# Antibody Fv designs against a Rap1a immunity protein domain

The target was a Rap1a immunity protein domain-containing protein from Alphaproteobacteria.

Target sequence: MEGRDRYTYVAGIVEGLAHARFVKDAKDTQGRACIYTWFYNDKATIQKIYEAFERYPGTLPGAIVGALAATKCGV

Starting Fv, with VH and VL each numbered sequentially: VH: EVQLQESGTELVKPGASVKISCKASGYTFTEYFMHWVKQRPEQGLEWIGYIDPGNGDTKYNEKFKVKATLTADQSSSTAYMQLNSLTSEDSAVYFCKRNSDILEDGDYWGQGTTLTVSS VL: DIELTQSPSSLSASLGGKVTITCKASQDISRLLGWYQHKPGKGPRLLIHYANHLLPGIPSRFRGSGSGRDYSFSISNLEGGDIATYYCLQYSGTVTFGGGTKLEIK

Folding the sequences together gives this model.
């Protein structure tokens, strides 16, 4: 999976996680906003995600991104 | 190097309040939650709650919602836990803790604050 | 609220032997589970995080495994220095500790 396609793939995971958080929080926007800020406003995040994919190749990408998001934004 | 420095040992009387501090250094204080943990020999380790130092949001273990109040001061990079209406059940060692993410190999705990509640 | 059920609560084993401790979460915690060693008079020492990732300096005779809700921890070639209480910990946002396992070596 090449550069822009790989980024778009991860962004899709993040958008899904953010929406699921919004639903879990009964439409409170704080958790969703944290996930958005973490992914879109911190230039280091995408590289951290790619590094985690390499470190944990047997773990599903959604689980990896979810674990990183939970560390930053809670549940 | 991530360091968490807690306030010193406290000896207090029942019914009083105490405020324990945790000064963070070696990382950006507002980027990580600060957790608090209670340790007693018979009860093991119990999670009290966390604070997001960036915005002040808190989440508490139901058991501690009334007992503990978590705050943070960004300017001093210090998290605080206030414990109210102290009883002998509150005698314990209290730790602040920053979790590592899956890419970090650290374990980030304060040195512990021993609280003794005695008449 | 995420519960961790750690088994057994106590163990007795021989030097050079092997023990296994289990930890079951009340929901999927996505491998955000660690294992601590706690000795009296010392702070807890993190041995393993992310289910099976040993911290630097921890011997490979300590092992972790599991996913989803079901996790295990083992110590092989037991040494006297392994006498301790061991805890699992989940950190998938909140933090929950298991009830602990007290290990004695005969």
């Amino acid at each position: 999976m090449e550069g822009r396609d790989r980024y778009t793939y991860v962004a899709g995971i993040v958008e899904g996680l953010a929406h699921a958080r919004f639903v879990k929080d009964a439409k409170d926007t704080q958790g969703r906003a944290c996930i958005y800020t973490w992914f879109y406003n911190d230039k280091a995040t995408i590289q951290k995600i790619y590094e985690a994919f390499e470190r944990y190749p047997g773990t599903l990408p959604g689980a990896i991104v979810g674990a990183l998001a939970a560390t930053k934004c809670g549940v | 190097e991530v360091q968490l420095q807690e306030s010193g040992t406290e000896l207090v009387k029942p019914g009083a309040s105490v405020k324990i501090s945790c000064k963070a250094s070696g990382y950006t204080f507002t980027e990580y939650f600060m957790h608090w943990v209670k340790q007693r020999p018979e009860q093991g380790l119990e999670w009290i709650g966390y604070i997001d130092p960036g915005n002040g949001d808190t989440k508490y273990n139901e058991k501690f919602k009334v007992k503990a109040t978590l705050t943070a001061d960004q300017s001093s990079s210090t998290a605080y836990m206030q414990l109210n209406s102290l009883t002998s059940e509150d005698s314990a060692v209290y730790f602040c803790k920053r979790n590592s993410d899956i890419l970090e190999d650290g374990d980030y705990w304060g040195q512990g604050t021993t609280l003794t509640v005695s008449s | 609220d995420i519960e961790l059920t750690q088994s057994p609560s106590s163990l007795s084993a021989s030097l050079g032997g092997k023990v296994t401790i289990t930890c079951k979460a009340s929901q999927d915690i996505s491998r955000l589970l660690g294992w601590y060693q706690h000795k009296p008079g010392k702070g807890p020492r993190l041995l393993i995080h992310y289910a099976n990732h040993l911290l630097p300096g921890i011997p490979s005779r300590f092992r972790g495994s599991g996913s989803g809700r079901d996790y295990s921890f083992s110590i092989s070639n037991l040494e006297g220095g392994d006498i301790a209480t061991y805890y699992c910990l989940q950190y998938s946002g909140t933090v929950t500790f298991g009830g602990g396992t007290k290990l004695e070596i005969k």

All structures, and all verdicts on whether an edit strengthened, weakened or maintained binding, came from computation rather than measurement.

## CDR-H3 and CDR-H1

The first design carried VH I102->R, and predicted affinity fell. In the starting Fv, which served as the template, this CDR-H3 isoleucine lay against target Y56, A67 and L68 and made a backbone hydrogen bond to Y56. A charged side chain may have suited that largely nonpolar patch less well, but the edited complex could not be modelled reliably, so the arginine's contacts were unknown. The edit was dropped.

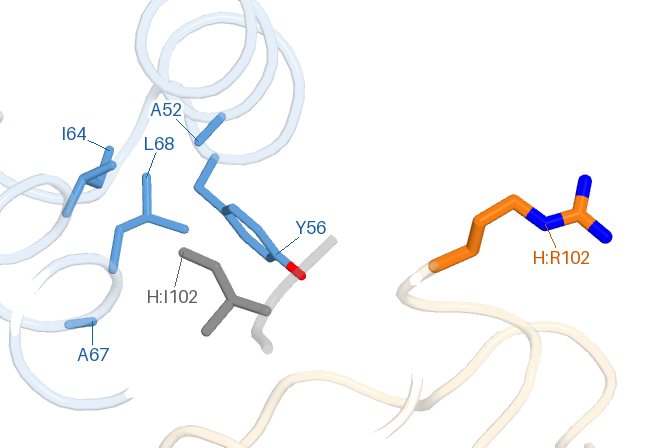
VH I102->R overlaid on the template's pose, with the old side chain in gray, the new one in orange and target A52, Y56, I64, A67 and L68 in blue. These views use one predicted model apiece and draw its polar contacts as dashes; the text goes by what most predictions agree on, which may be fewer bonds.

VH F33->Y also lowered predicted affinity. The CDR-H1 phenylalanine had rested against target C73. Tyrosine adds a hydroxyl that needs both room and a polar partner, and the site may have lacked either, although no dependable binding pose emerged to support this. The template kept phenylalanine.

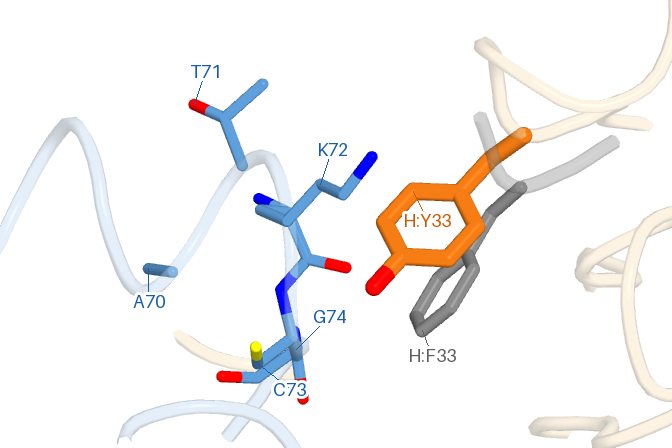
VH F33->Y overlaid on the template's pose, beside target A70, T71, K72, C73 and G74.

## CDR-L2 and CDR-H2

With VL Y50->F, predicted affinity rose sharply. The CDR-L2 tyrosine had contacted target Y56, whereas phenylalanine reached both Y56 and T59. Removing the hydroxyl plausibly let the ring settle against this surface without the cost of burying a polar group.

Contacts also changed farther away. VH Y50 gained a hydrogen bond to the backbone of target V75, and VL R31 came against target G58 and hydrogen-bonded to its backbone. Meanwhile, VH E31 lost its backbone hydrogen bond to target K72, and VL L32 lost touch with target A67. Some of the benefit may therefore have come from this wider adjustment. The design became the template.

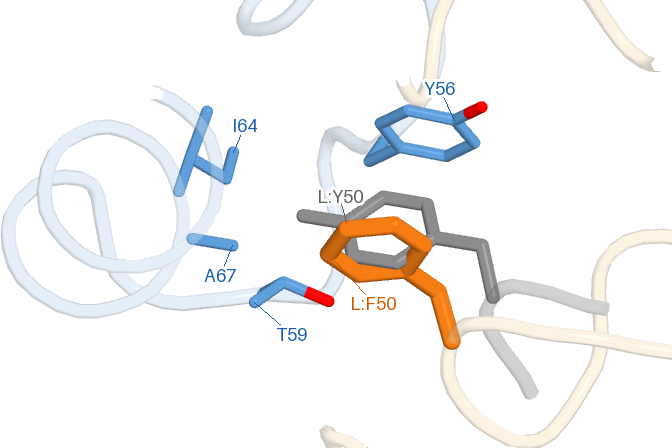
VL Y50->F with target Y56, T59, I64 and A67, the previous binder superimposed on the new pose.

VH D57->Y left predicted affinity about level. The CDR-H2 aspartate had only grazed target Q30, and tyrosine found no lasting partner. The pose shifted: VH I102 gained a backbone hydrogen bond to target R55, VH L103 met target L68, and VL L32 returned to target A67. In exchange, VH F33 left target C73 and G74, and VH Y50 lost its bond to target V75. These gains and losses apparently offset one another, and the edit was not carried forward.

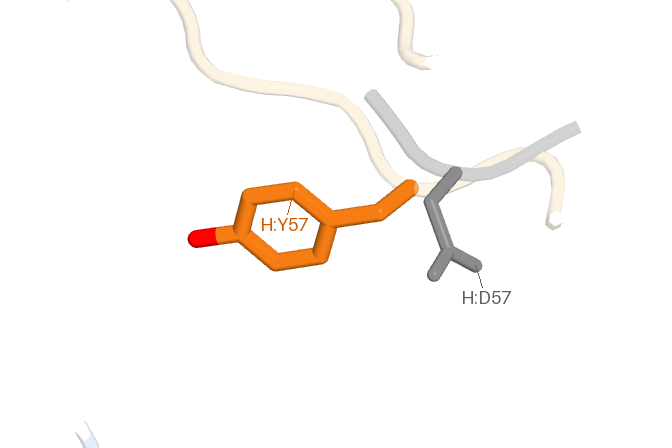
VH D57->Y, with the previous binder superimposed on the new pose and no target residue near enough to draw.

Predicted affinity rose with VH D52->R. The aspartate, also in CDR-H2, had made no consistent contact with the target, while arginine donated a hydrogen bond to the backbone of target K72. Arginine is longer and can offer hydrogens to a backbone carbonyl, which a charged aspartate cannot, so reach and donor chemistry probably both mattered. The edit joined VL F50 in the template.

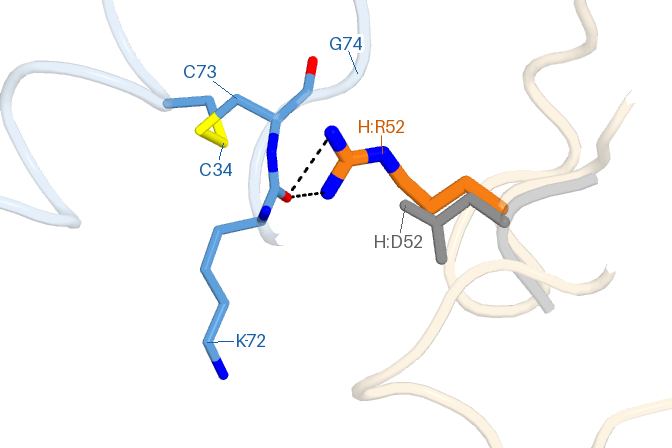
VH D52->R near target C34, K72, C73 and G74.

## CDR-H3 beside target T71

VH N99->L caused a large fall in predicted affinity. Asparagine had hydrogen-bonded to the backbone of target T71, and leucine, though similar in size, made only nonpolar contact with that residue. Its branched hydrocarbon side chain may have fitted poorly or covered polar backbone atoms without compensation. The template was unchanged.

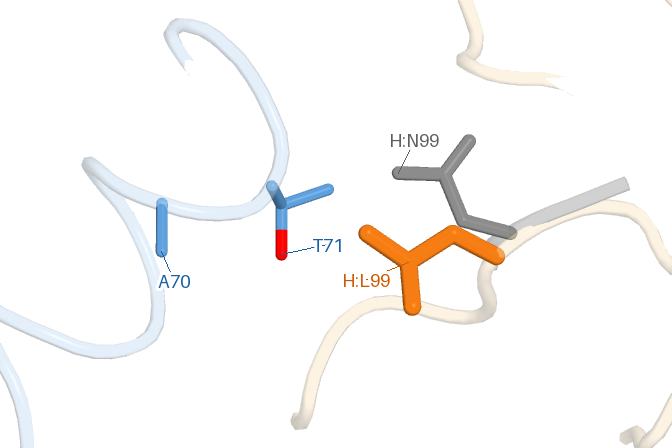
VH N99->L beside target A70 and T71.

VH N99->Q, at the same position, raised predicted affinity. Like leucine, glutamine lay against target T71 without the original hydrogen bond, and VH I102 also lost its backbone bond to target Y56. Loss of the bond to T71 thus could not by itself explain the leucine result. A polar amide may suit this site, with glutamine's extra length giving a better fit, but the contacts did not establish why. VH Q99 was added to the template.

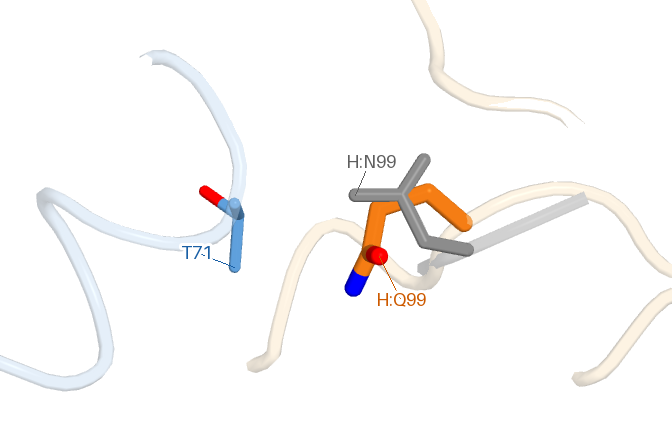
VH N99->Q next to target T71.

## CDR-H3 and CDR-H1 along the target helices

The design with VH L103->K had lower predicted affinity. Leucine had nestled among target K48, E51, A52 and R55, with a backbone hydrogen bond to R55, whereas lysine merely brushed K48. Although this helical surface is rich in charged residues, their carbon stems and the alanine can form a nonpolar seat. Lysine probably filled it less well and may have been repelled by target K48 and R55. Leucine was retained.

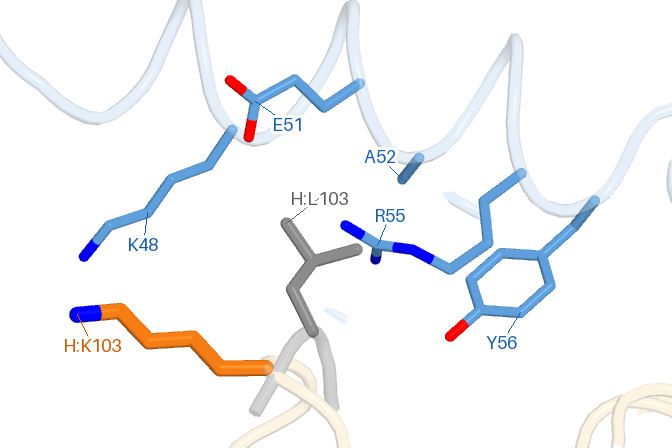
VH L103->K with target K48, E51, A52, R55 and Y56.

After VH E31->W, predicted affinity fell steeply. The CDR-H1 glutamate had been in only marginal contact with target K72, and tryptophan made no stable contact. Elsewhere, VH Y50 met target G74, VL L32 met target A63, and VH I102 recovered its backbone bond to target Y56. These contacts did not account for so large a fall, though a lost long-range attraction to target K72 was one possibility. The edit was discarded.

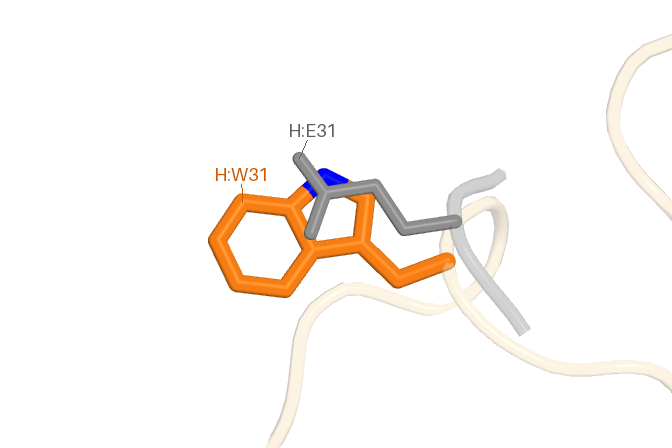
VH E31->W, with no target residue within drawing distance.

VH I102->R, now made on the template carrying VL F50, VH R52 and VH Q99, left predicted affinity essentially unchanged. Isoleucine had touched target Y56, A67, L68 and T71, while arginine lay against L68 and made a backbone hydrogen bond to Y56. New contacts of VL L32 with target A63 and of VL F50 with target A67 may have made up the difference. Since the same edit had been unfavorable in the starting Fv, its cost appeared to depend on the surrounding interface. The template kept isoleucine.

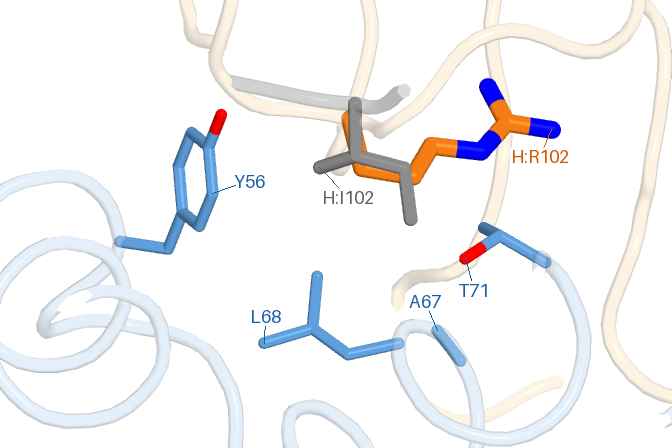
VH I102->R among target Y56, A67, L68 and T71.

## VL residues facing target Y56 and A67

Predicted affinity fell with VL H49->M. This framework histidine had both pressed against target Y56 and hydrogen-bonded to it, but methionine scarcely reached the tyrosine. The flexible thioether probably could not replace a flat ring with polar nitrogens. VH I102 regained its backbone bond to target Y56, evidently without making good the loss, and histidine stayed.

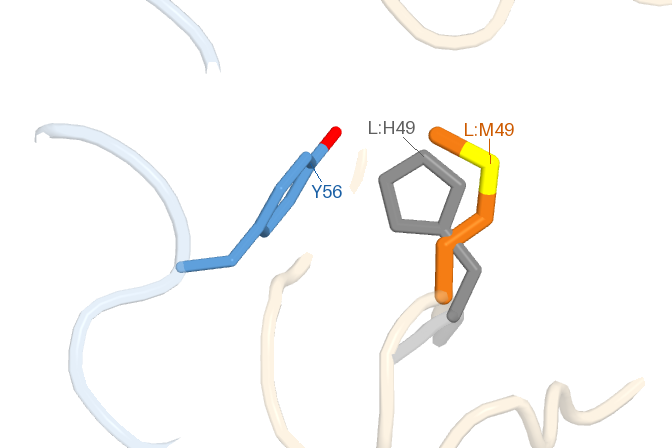
VL H49->M beside target Y56.

VL L32->F lowered predicted affinity markedly. In the current template, this CDR-L1 leucine touched target A67, and phenylalanine extended the contact to target A63. VH I102 again formed its backbone bond to target Y56, but it separated from target T71, as did VH L103 from target R55 and VL R31 from its close fit against target G58. The larger ring may have acted as a wedge, gaining local contact at the expense of the wider interface. It was not adopted.

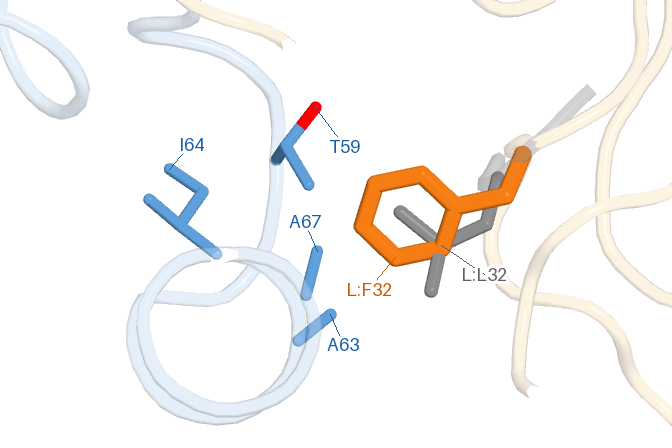
VL L32->F with target T59, A63, I64 and A67.

The next design carried VL L32->I, and predicted affinity declined. Isoleucine touched target A63 instead of A67, while VL F50 picked up a contact with A67. Because isoleucine matches leucine in size but branches closer to the backbone, the result suggested that shape mattered here as well as bulk. Leucine remained in the template.

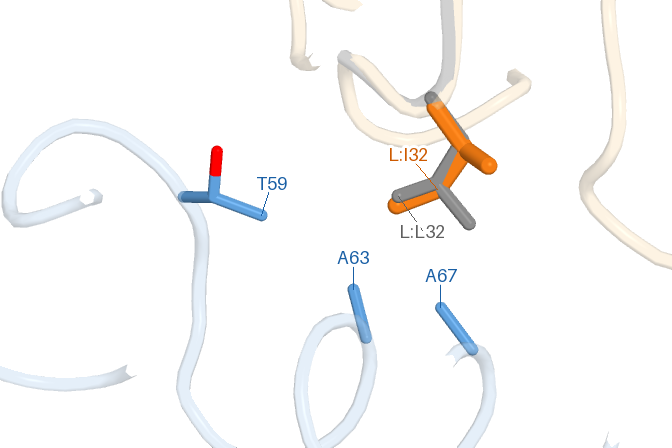
VL L32->I near target T59, A63 and A67.

VL F50->Q produced a steep drop in predicted affinity. Glutamine kept the contact with target Y56 but not that with T59, and neighboring VL H49 lost both its hydrogen bond and its close contact with Y56. VH I102 gained the backbone bond to target Y56 while leaving target T71. The phenyl ring may have helped to organize this cluster in a way that a flexible, polar side chain could not. The edit was set aside.

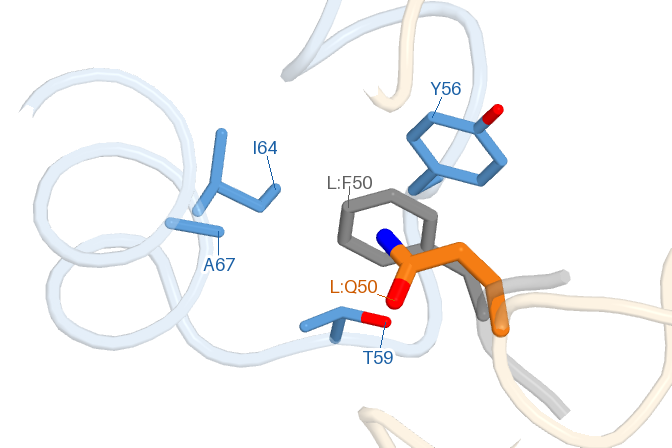
VL F50->Q facing target Y56, T59, I64 and A67.

With VL F50->L, predicted affinity also fell, though less severely. Leucine likewise touched target Y56 without reaching T59. VL H49 lost its hydrogen bond to target Y56, VL L32 left target A67, and VH I102 left target T71. In return, VH D101 met target L68 and T71, and VH I102 regained its backbone bond to target Y56. Taken with tyrosine and glutamine, the result suggested that the site preferred a side chain both aromatic and nonpolar. Phenylalanine was kept.

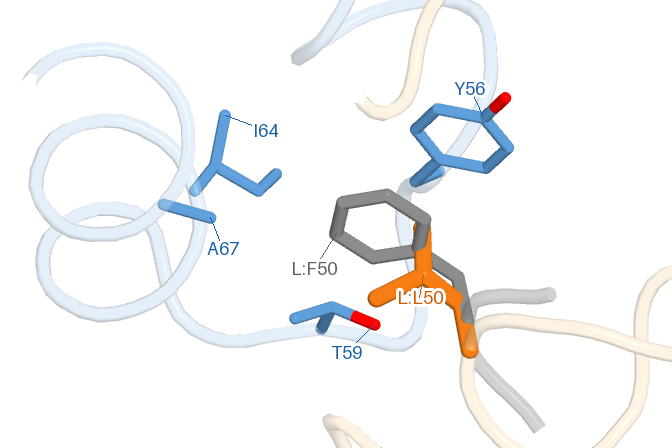
VL F50->L alongside target Y56, T59, I64 and A67.

## The interface as a whole

The best design was VL Y50->F + VH D52->R + VH N99->Q. Its predicted affinity was far above that of the starting Fv, and its interface was modelled with confidence.

Final sequence: VH: EVQLQESGTELVKPGASVKISCKASGYTFTEYFMHWVKQRPEQGLEWIGYIRPGNGDTKYNEKFKVKATLTADQSSSTAYMQLNSLTSEDSAVYFCKRQSDILEDGDYWGQGTTLTVSS VL: DIELTQSPSSLSASLGGKVTITCKASQDISRLLGWYQHKPGKGPRLLIHFANHLLPGIPSRFRGSGSGRDYSFSISNLEGGDIATYYCLQYSGTVTFGGGTKLEIK

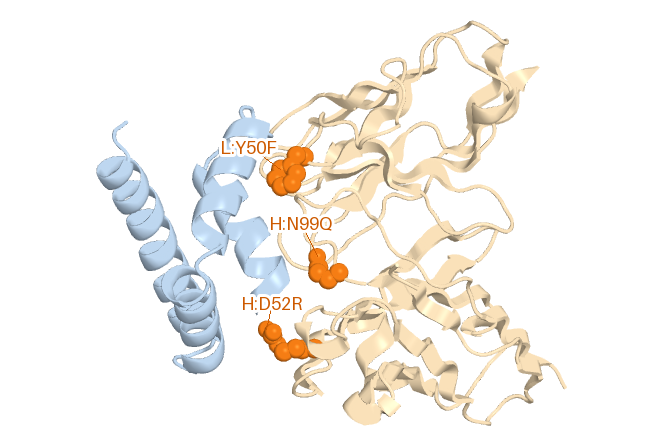
The whole final complex, with the target in pale blue, the binder in pale orange and the side chains that differ from the start as orange spheres.

The predictions favored a binder that surrounded target Y56, using a nonpolar aromatic ring at VL 50 and a hydrogen-bonding histidine at VL 49, supported by VL H53 and VH I102. Against the target helices they favored leucine at VH 103 and VL 32. Near the target's C-terminus, they preferred phenylalanine at VH 33 against target T71 to G74, a long hydrogen-bond donor at VH 52 and glutamine at VH 99. The salt bridge from VH D101 to target K48 and the hydrogen bonds from VH Y50 to target V75 and from VL R31 to target G58 and T59 completed the interface, although these positions and VL H53 were never varied.

The predictions disfavored a ring hydroxyl at VH 33 or VL 50, loss of the ring at VL 49 or 50, and added bulk or altered branching at VL 32. They also weighed against leucine at VH 99, lysine at VH 103 and tryptophan at VH 31. Arginine at VH 102 was at best tolerated, and tyrosine at VH 57 offered no predicted gain.